# Substitutions in a nanobody against a Tenacibaculum lipocalin-like protein

A lone tyrosine sits among phenylalanines, methionines and acidic residues at this site on the target, a lipocalin-like domain-containing protein from Tenacibaculum. The binder is a nanobody (VHH). All structures and binding effects here are computed predictions, with no experimental measurements behind them.

Target sequence: MKRVIILLFLMLGTTSLSYSQELKTLVSGKWFVDSMKIGDEKFEFSDGKNWLELSPDGRYQVMMSNKEESGTWKLIAGAKELEFDNESFEENLKIEKITETMLLVSARNKETIYTMWLKK

Starting nanobody: QVQLQESGGGLEQPGGSLRLSCATSGVPFNKAALGWYRQAPGKQRELVATFILKWFTKYADFVEGRFTISRDNAKNTVYLQMNGLRPEDTAVYYCHALLVPASDEEFRDYWGQGTQVTVSS

The two are predicted to dock like this:
């Protein structure tokens, strides 16, 4: 009786942590910008020169048009949002879709400012 | 009101250079895609180079490093430095701004009147 109850609590706890840790594991890594959409305009960046690296320890690095920046990031798992600590990412990035190889995010301030596709 | 005024076009020889200017008003650079498109006779208008918000700069593949987009925020002016000109660069060059709306309104495109670039063959 006691052993079964303890195992159930551990499994419930680990299941909750596994979900949050699983999402963070998927998001973590180096993402190459594939394309970006602003309004009806789509811009492609498939040359490997633009990337966002999200480290599991909460640090990020970004290379955009030969400009490198770094700082800290946080996953808001319940909202599926990426939050950044500097003015370069003024809006949180909402995770619209994520797989092991693809990340689709959007930035909004009342309206969608941009949508960005990234790949590993 | 948004205004875009191009200048600097003209006639050049192959291998020559031109610098295009676009004086802007009413374009918040950090909330716009702002740059240059071109249209040759009988062809569709195509991207040459643009700034995208405060982060990205995009060049069309045909530029091949020959053109450089730049801006002077104090003068509200965007430039296109065109080097190594070729006859196929002959086109009308347009300044273009795509503004991110501040409300539920749609994105708005603004175009200048264009400046002719002609490269002799």
């Amino acid at each position: 009786m006691k052993r079964v109850i303890i195992l159930l609590f551990l499994m419930l706890g680990t299941t909750s942590l596994s979900y949050s840790q699983e999402l963070k594991t998927l998001v973590s890594g180096k993402w190459f910008v594939d394309s970006m959409k602003i309004g009806d305009e789509k811009f492609e960046f498939s040359d490997g020169k633009n990337w966002l690296e999200l480290s599991p320890d909460g640090r990020y690095q970004v290379m955009m048009s030969n400009k490198e920046e770094s700082g800290t990031w946080k996953l808001i798992a319940g909202a599926k949002e990426l939050e950044f600590d500097n003015e370069s990412f003024e809006e949180n990035l909402k995770i619209e879709k994520i797989t092991e190889t693809m990340l689709l995010v959007s930035a909004r301030n009342k309206e969608t400012i941009y949508t960005m596709w990234l790949k590993k | 009101q948004v205004q875009l005024q191009e200048s600097g076009g003209g006639l050049e020889q192959p291998g020559g250079s031109l610098r295009l200017s676009c004086a802007t008003s009413g374009v918040p650079f950090n909330k716009a895609a702002l740059g240059w498109y071109r249209q040759a006779p009988g062809k569709q208008r195509e991207l040459v180079a643009t700034f995208i918000l405060k982060w990205f700069t995009k060049y069309a593949d045909f530029v091949e490093g020959r053109f450089t987009i730049s801006r002077d925020n104090a003068k509200n002016t965007v430039y296109l430095q065109m080097n190594g000109l070729r006859p196929e660069d002959t086109a009308v060059y347009y300044c273009h701004a795509l503004l991110v709306p501040a409300s539920d309104e749609e994105f708005r495109d603004y175009w200048g009147q264009g400046t002719q670039v002609t490269v002799s063959s």

Numbering is sequential along each chain and follows no antibody scheme. The target tyrosine is Y114, initially touched by binder L53. Each candidate makes substitutions in the reference, the best nanobody so far, and these carry forward only if it becomes the new reference.

## Candidate 1: L98→Y and D109→H

In CDR3, L98 rests against target I38 and E41, while D109 holds its negative charge near that same glutamate. The pair is predicted to improve binding, giving a new reference.

Y98 keeps the leucine's contacts, adds target G39 and hydrogen-bonds to the D40 backbone. H109 hydrogen-bonds to target E41, although binder Y37 stops doing so. Both added contact and relief of repulsion may contribute.

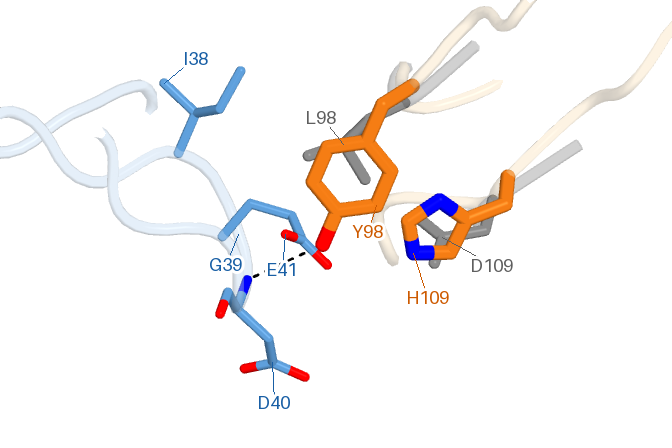
L98→Y and D109→H beside target I38, G39, D40 and E41, with old side chains gray, new ones orange and target residues blue. The close-ups each come from a single predicted structure, whose polar contacts are dashed; a bond that most other predictions lack is treated as absent in the text.

## Candidate 2: F56→S, T57→N and F107→H

In CDR2, F56 touches target V33, M36, F45, N50, M64 and M116, and the T57 backbone hydrogen-bonds to target S65. CDR3's F107 meets target I38 and G39. Predicted affinity is lower.

N57 keeps the backbone bond, but S56 reaches only target M64, and H107 only target G39. Lost hydrophobic packing is a plausible cause, though no single substitution is isolated.

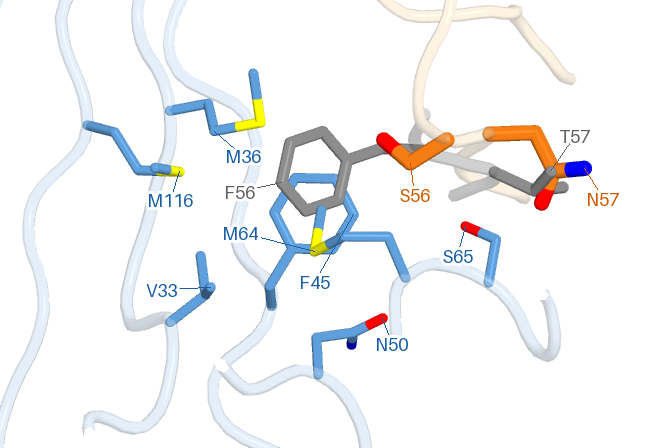
F56→S and T57→N near target M36, F45, M64 and S65.

## Candidate 3: K31→D, A33→S and I52→L

In CDR1, K31 grazes target N109, and A33 target I38 and F43. CDR2's I52 lies against target F43 and F45. This candidate is expected to be a weaker binder.

D31 hydrogen-bonds to target N109 and T112, and L52 adds target M36 and I38, while binder N30 loses its bond to target E90. The contacts do not clearly explain the decline.

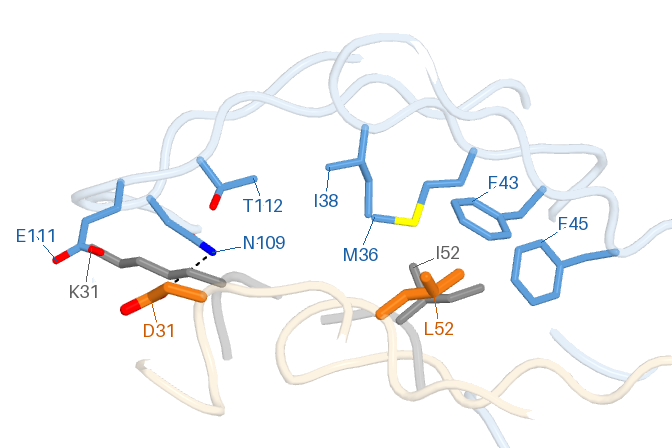
I52→L and K31→D with target F43, F45, N109 and T112.

## Candidate 4: I52→V, L53→M and F56→N

I52 contacts target F43 and F45, its CDR2 neighbor L53 meets target M36, I38 and Y114, and F56 covers the methionine-rich patch. Predicted affinity is about the same, so the reference stays.

N56 retains only target F45, while V52 adds target M36 and M53 keeps the leucine's partners. Gains may offset losses.

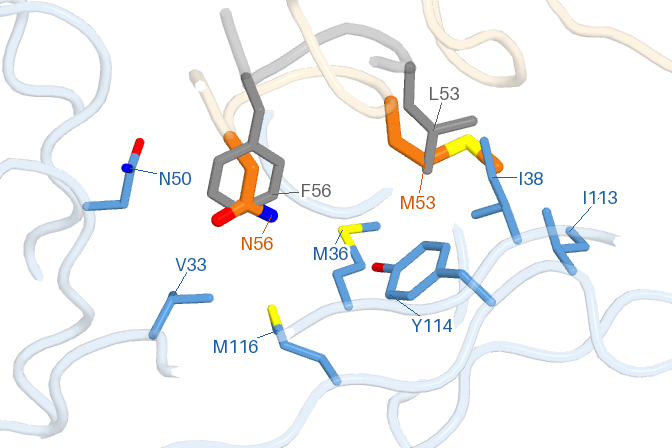
F56→N and L53→M among target M36, I38, N50 and Y114.

## Candidate 5: Y98→E and E105→A

Y98 lies along target I38 through E41, and CDR3's E105 just brushes target E111. The substitutions are predicted to impair binding.

The nanobody shifts, and A105 finds no lasting contact. E98 keeps the backbone hydrogen bond but puts negative charge beside target D40 and E41, making repulsion a likely cost.

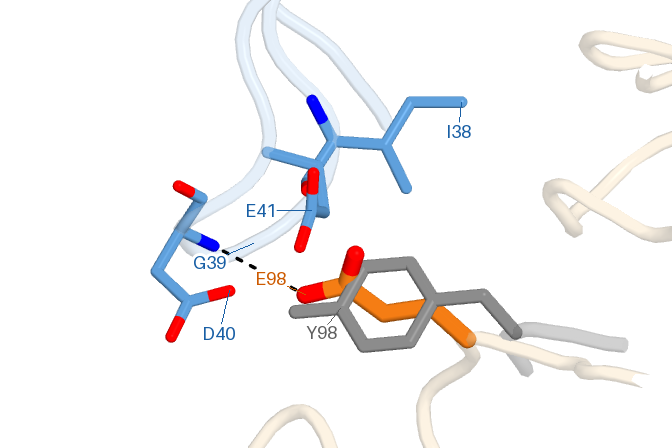
Y98→E next to target I38, G39, D40 and E41.

## Candidate 6: F56→L and T57→I

F56 occupies the patch around target M36 and M64, and T57 bonds through its backbone to target S65. Predicted affinity is higher, and this becomes the reference.

L56 still reaches target M36, F45, N50 and M64. I57 preserves the backbone bond and also presses against target S65. The patch apparently needs no aromatic ring, though either substitution could supply the gain.

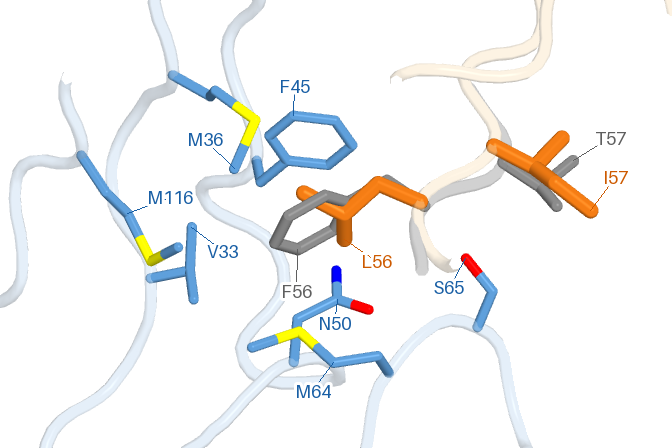
F56→L and T57→I with target M36, F45, N50, M64 and S65.

## Candidate 7: Y98→T, F107→L and H109→S

Together, Y98, F107 and H109 cover target I38 through E41. Replacing them is predicted to impair binding.

T98 touches target G39 and hydrogen-bonds to E41, but L107 and S109 make no persistent contact. The smaller side chains probably leave too much of this stretch uncovered.

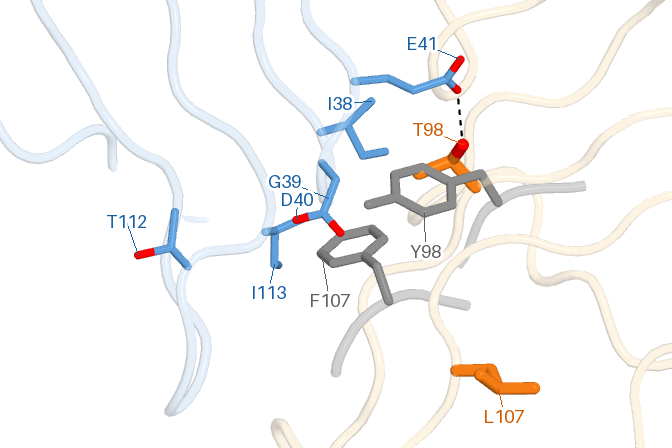
Y98→T and F107→L near target I38, G39, D40 and E41.

## Candidate 8: L53→F and Y98→G

L53 sits against target M36, I38 and Y114, while Y98 bonds to the target's D40 backbone and touches its neighbors. A weaker binder is expected.

F53 loses target I38, and G98, lacking a side chain, loses all the tyrosine's contacts. Either loss could matter.

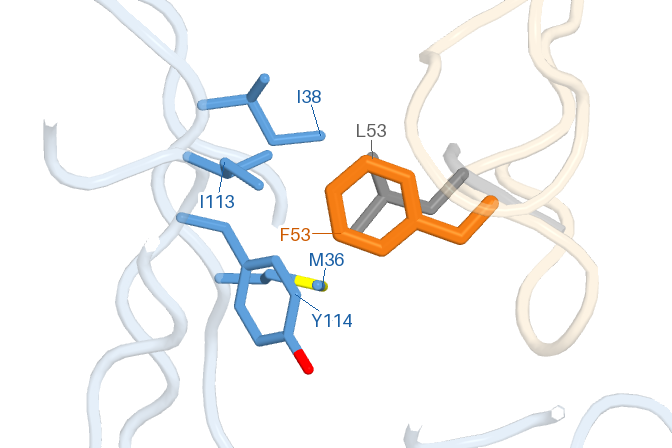
L53→F beside target M36, I38, I113 and Y114.

## Candidate 9: K31→R and L53→I

K31 skims target N109, and L53 meets target M36, I38 and Y114. Predicted affinity is essentially unchanged, and the reference stands.

R31 gains target I113 while I53 gives up target I38. These conservative changes may be individually minor or may cancel.

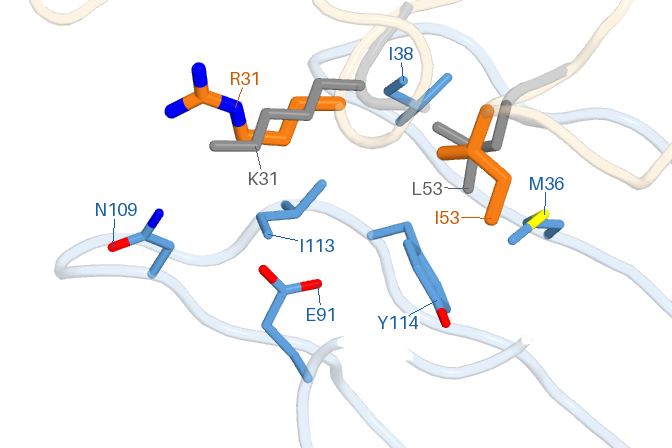
L53→I and K31→R with target I38, N109, I113 and Y114.

## Candidate 10: K54→D and W55→F

In CDR2, K54 lightly touches target E87 and S88. W55 contacts target M64, F89 and Y114, with a backbone bond to S65. The candidate is expected to be a stronger binder and becomes the reference.

D54 hydrogen-bonds to target N109 despite the like charge of nearby E90, and F55 settles on target M36 and Y114. Binder L53 gains target N109 and T112, suggesting a better-seated loop.

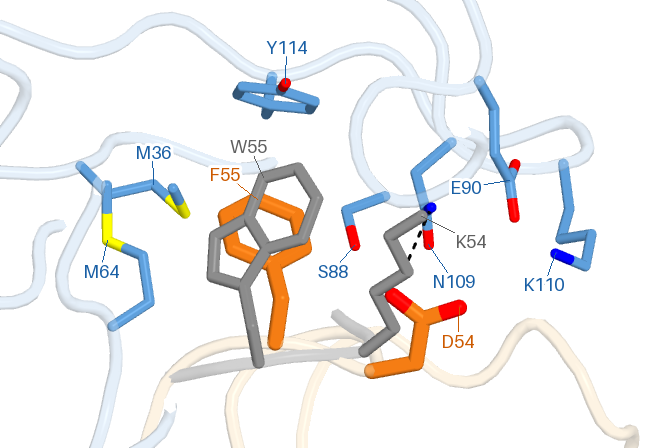
W55→F and K54→D near target M36, E90, N109 and Y114.

## Candidate 11: S103→G and F107→L

CDR3's S103 has no consistent partner, whereas F107 touches target I38, G39 and T112. Predicted affinity is lower.

Neither new residue holds a target contact. Losing the ring's packing may be responsible, and glycine could also loosen the loop.

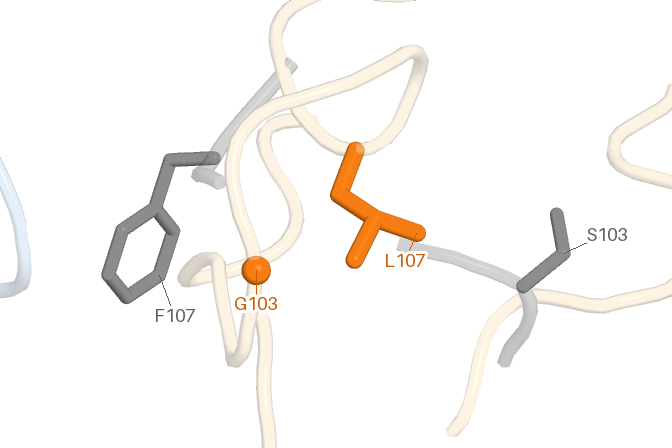
F107→L and S103→G, with the old binder overlaid on the new pose and no target residue close enough to draw.

## Candidate 12: L53→G and D54→E

L53 nestles among target I38, N109, T112 and Y114, and D54 bonds to target N109. This pair is predicted to impair binding severely.

The pose moves, G53 scarcely reaches target Y114, and E54 has no stable partner. Binder F55 also loses target M36 and Y114, suggesting that these CDR2 residues support one another.

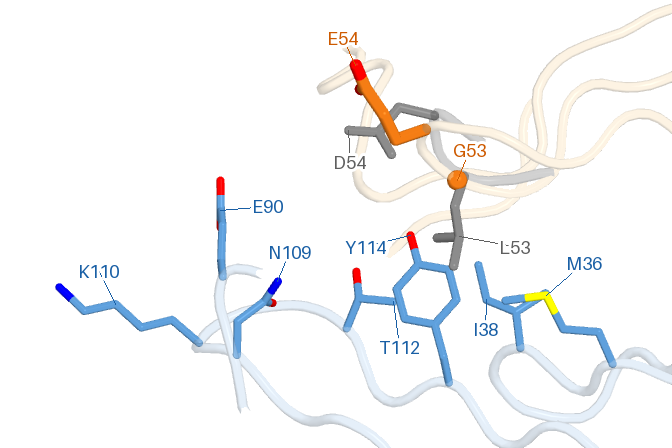
L53→G and D54→E with target I38, N109, T112 and Y114.

## Candidate 13: I57→V and K58→D

I57 contacts target S65. CDR2's K58 lies along target E44 and F45, hydrogen-bonding to the E44 backbone. The result is expected to be a weaker binder.

V57 preserves the isoleucine's contacts, but D58 keeps only target F45. A short, negative side chain probably suits the target glutamate less than a long, positive one.

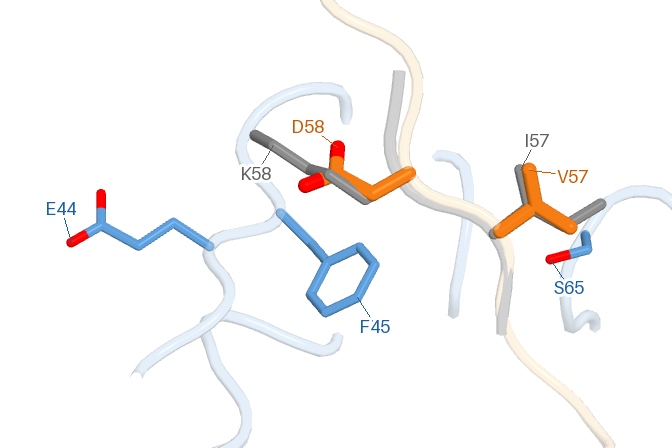
I57→V and K58→D beside target E44, F45 and S65.

## Candidate 14: Y98→F and F107→I

Y98 bonds to the backbones of target I38 and D40 and touches E41, while F107 meets target I38, G39 and T112. Predicted affinity is lower.

F98 contacts target E41 and F43 without those hydrogen bonds, and I107 lies on target G39 and D40. The missing hydroxyl may matter, but its effect is not isolated.

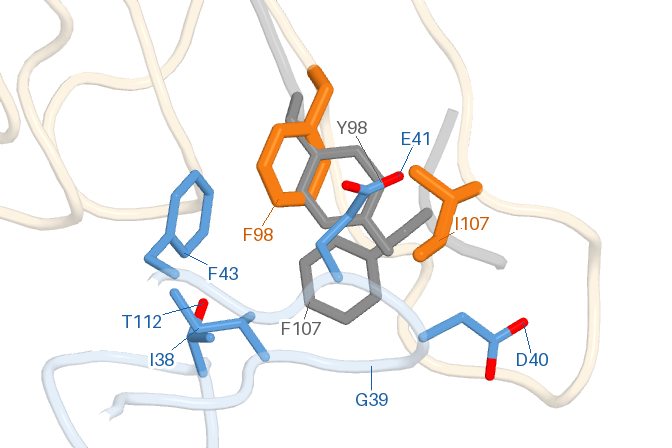
Y98→F and F107→I near target I38, D40, E41 and F43.

## Candidate 15: T50→Y and L53→F

CDR2's T50 touches target F43, and L53 contacts target I38, N109, T112 and Y114. A much weaker binder is expected.

Both rings keep those partners, but binder D54 loses its bond to target N109. Extra bulk may disturb the loop, although the contacts hardly explain so large a drop.

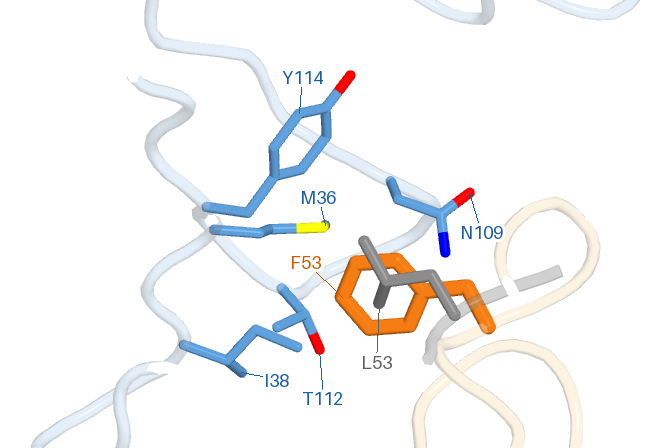
L53→F among target M36, I38, N109, T112 and Y114.

## Candidate 16: K31→P, V100→H and F107→L

Neither K31 nor CDR3's V100 has a lasting contact, while F107 rests on target I38, G39 and T112. The combination is predicted to improve binding and becomes the reference.

H100 touches target E111 and hydrogen-bonds to T112, and L107 keeps target I38. P31 remains unengaged, but neighboring N30 gains a bond to target N109. Since F107→L also appears in candidates with lower predicted affinity, the new polar contacts are the likelier source of the gain.

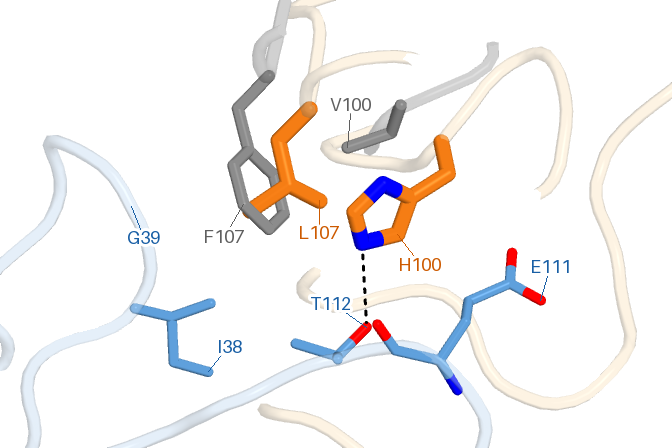
F107→L and V100→H with target I38, G39, E111 and T112.

## Candidate 17: I52→H and F55→L

I52 touches target F43, and F55 spans target M36 and Y114. Predicted affinity is far lower.

H52 adds target F45, but L55 loses target M36. Hydrogen bonds from binder D54 to target N109 and from binder Y98 to the target's D40 backbone also disappear, suggesting a disturbance that spreads across the interface.

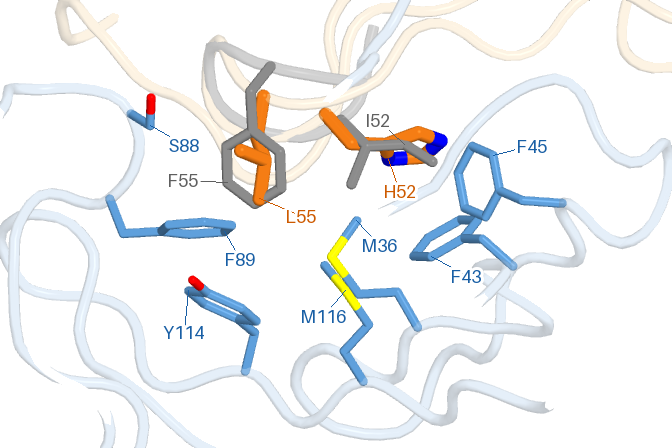
F55→L and I52→H near target M36, F43, F45 and Y114.

## The resulting design

Candidate 16 is best overall, with far higher predicted affinity than the start. It carries K31→P, K54→D, W55→F, F56→L, T57→I, L98→Y, V100→H, F107→L and D109→H.

Final nanobody: QVQLQESGGGLEQPGGSLRLSCATSGVPFNPAALGWYRQAPGKQRELVATFILDFLIKYADFVEGRFTISRDNAKNTVYLQMNGLRPEDTAVYYCHAYLHPASDEELRHYWGQGTQVTVSS

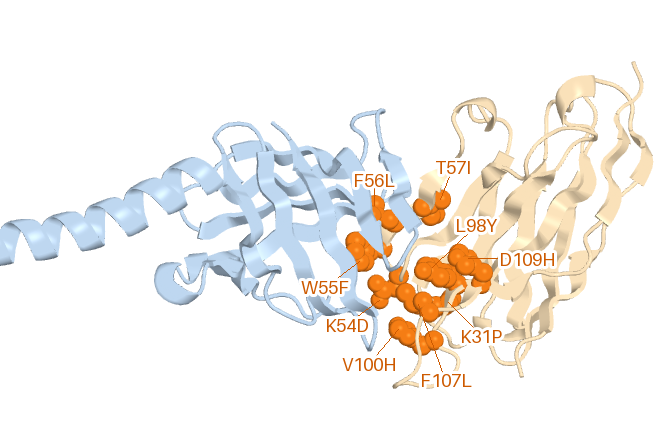
The whole final complex, with the target pale blue, the binder pale orange and side chains that differ from the start as orange spheres.

## What this target wants from a binder

The predictions favor a hydrophobic CDR2 with polar support: medium-sized aliphatic residues at 52 and 53 against target F43 and Y114, phenylalanine at 55 and leucine at 56 around target M36, and isoleucine at 57 beside target S65. Binder D54 and K58 supply hydrogen bonds to target N109 and the E44 backbone.

In CDR3, they favor rings that can hydrogen-bond, with Y98 and H109 facing target D40 and E41, and H100 reaching target T112. Position 107 accepts leucine in only some contexts.

Because substitutions come in groups, each preference is an inference. With that caution, the predictions argue against acidic residues at binder positions 58, 98 and 109, glycine at 53 or 98, and bulky rings at 50, 52 and 53.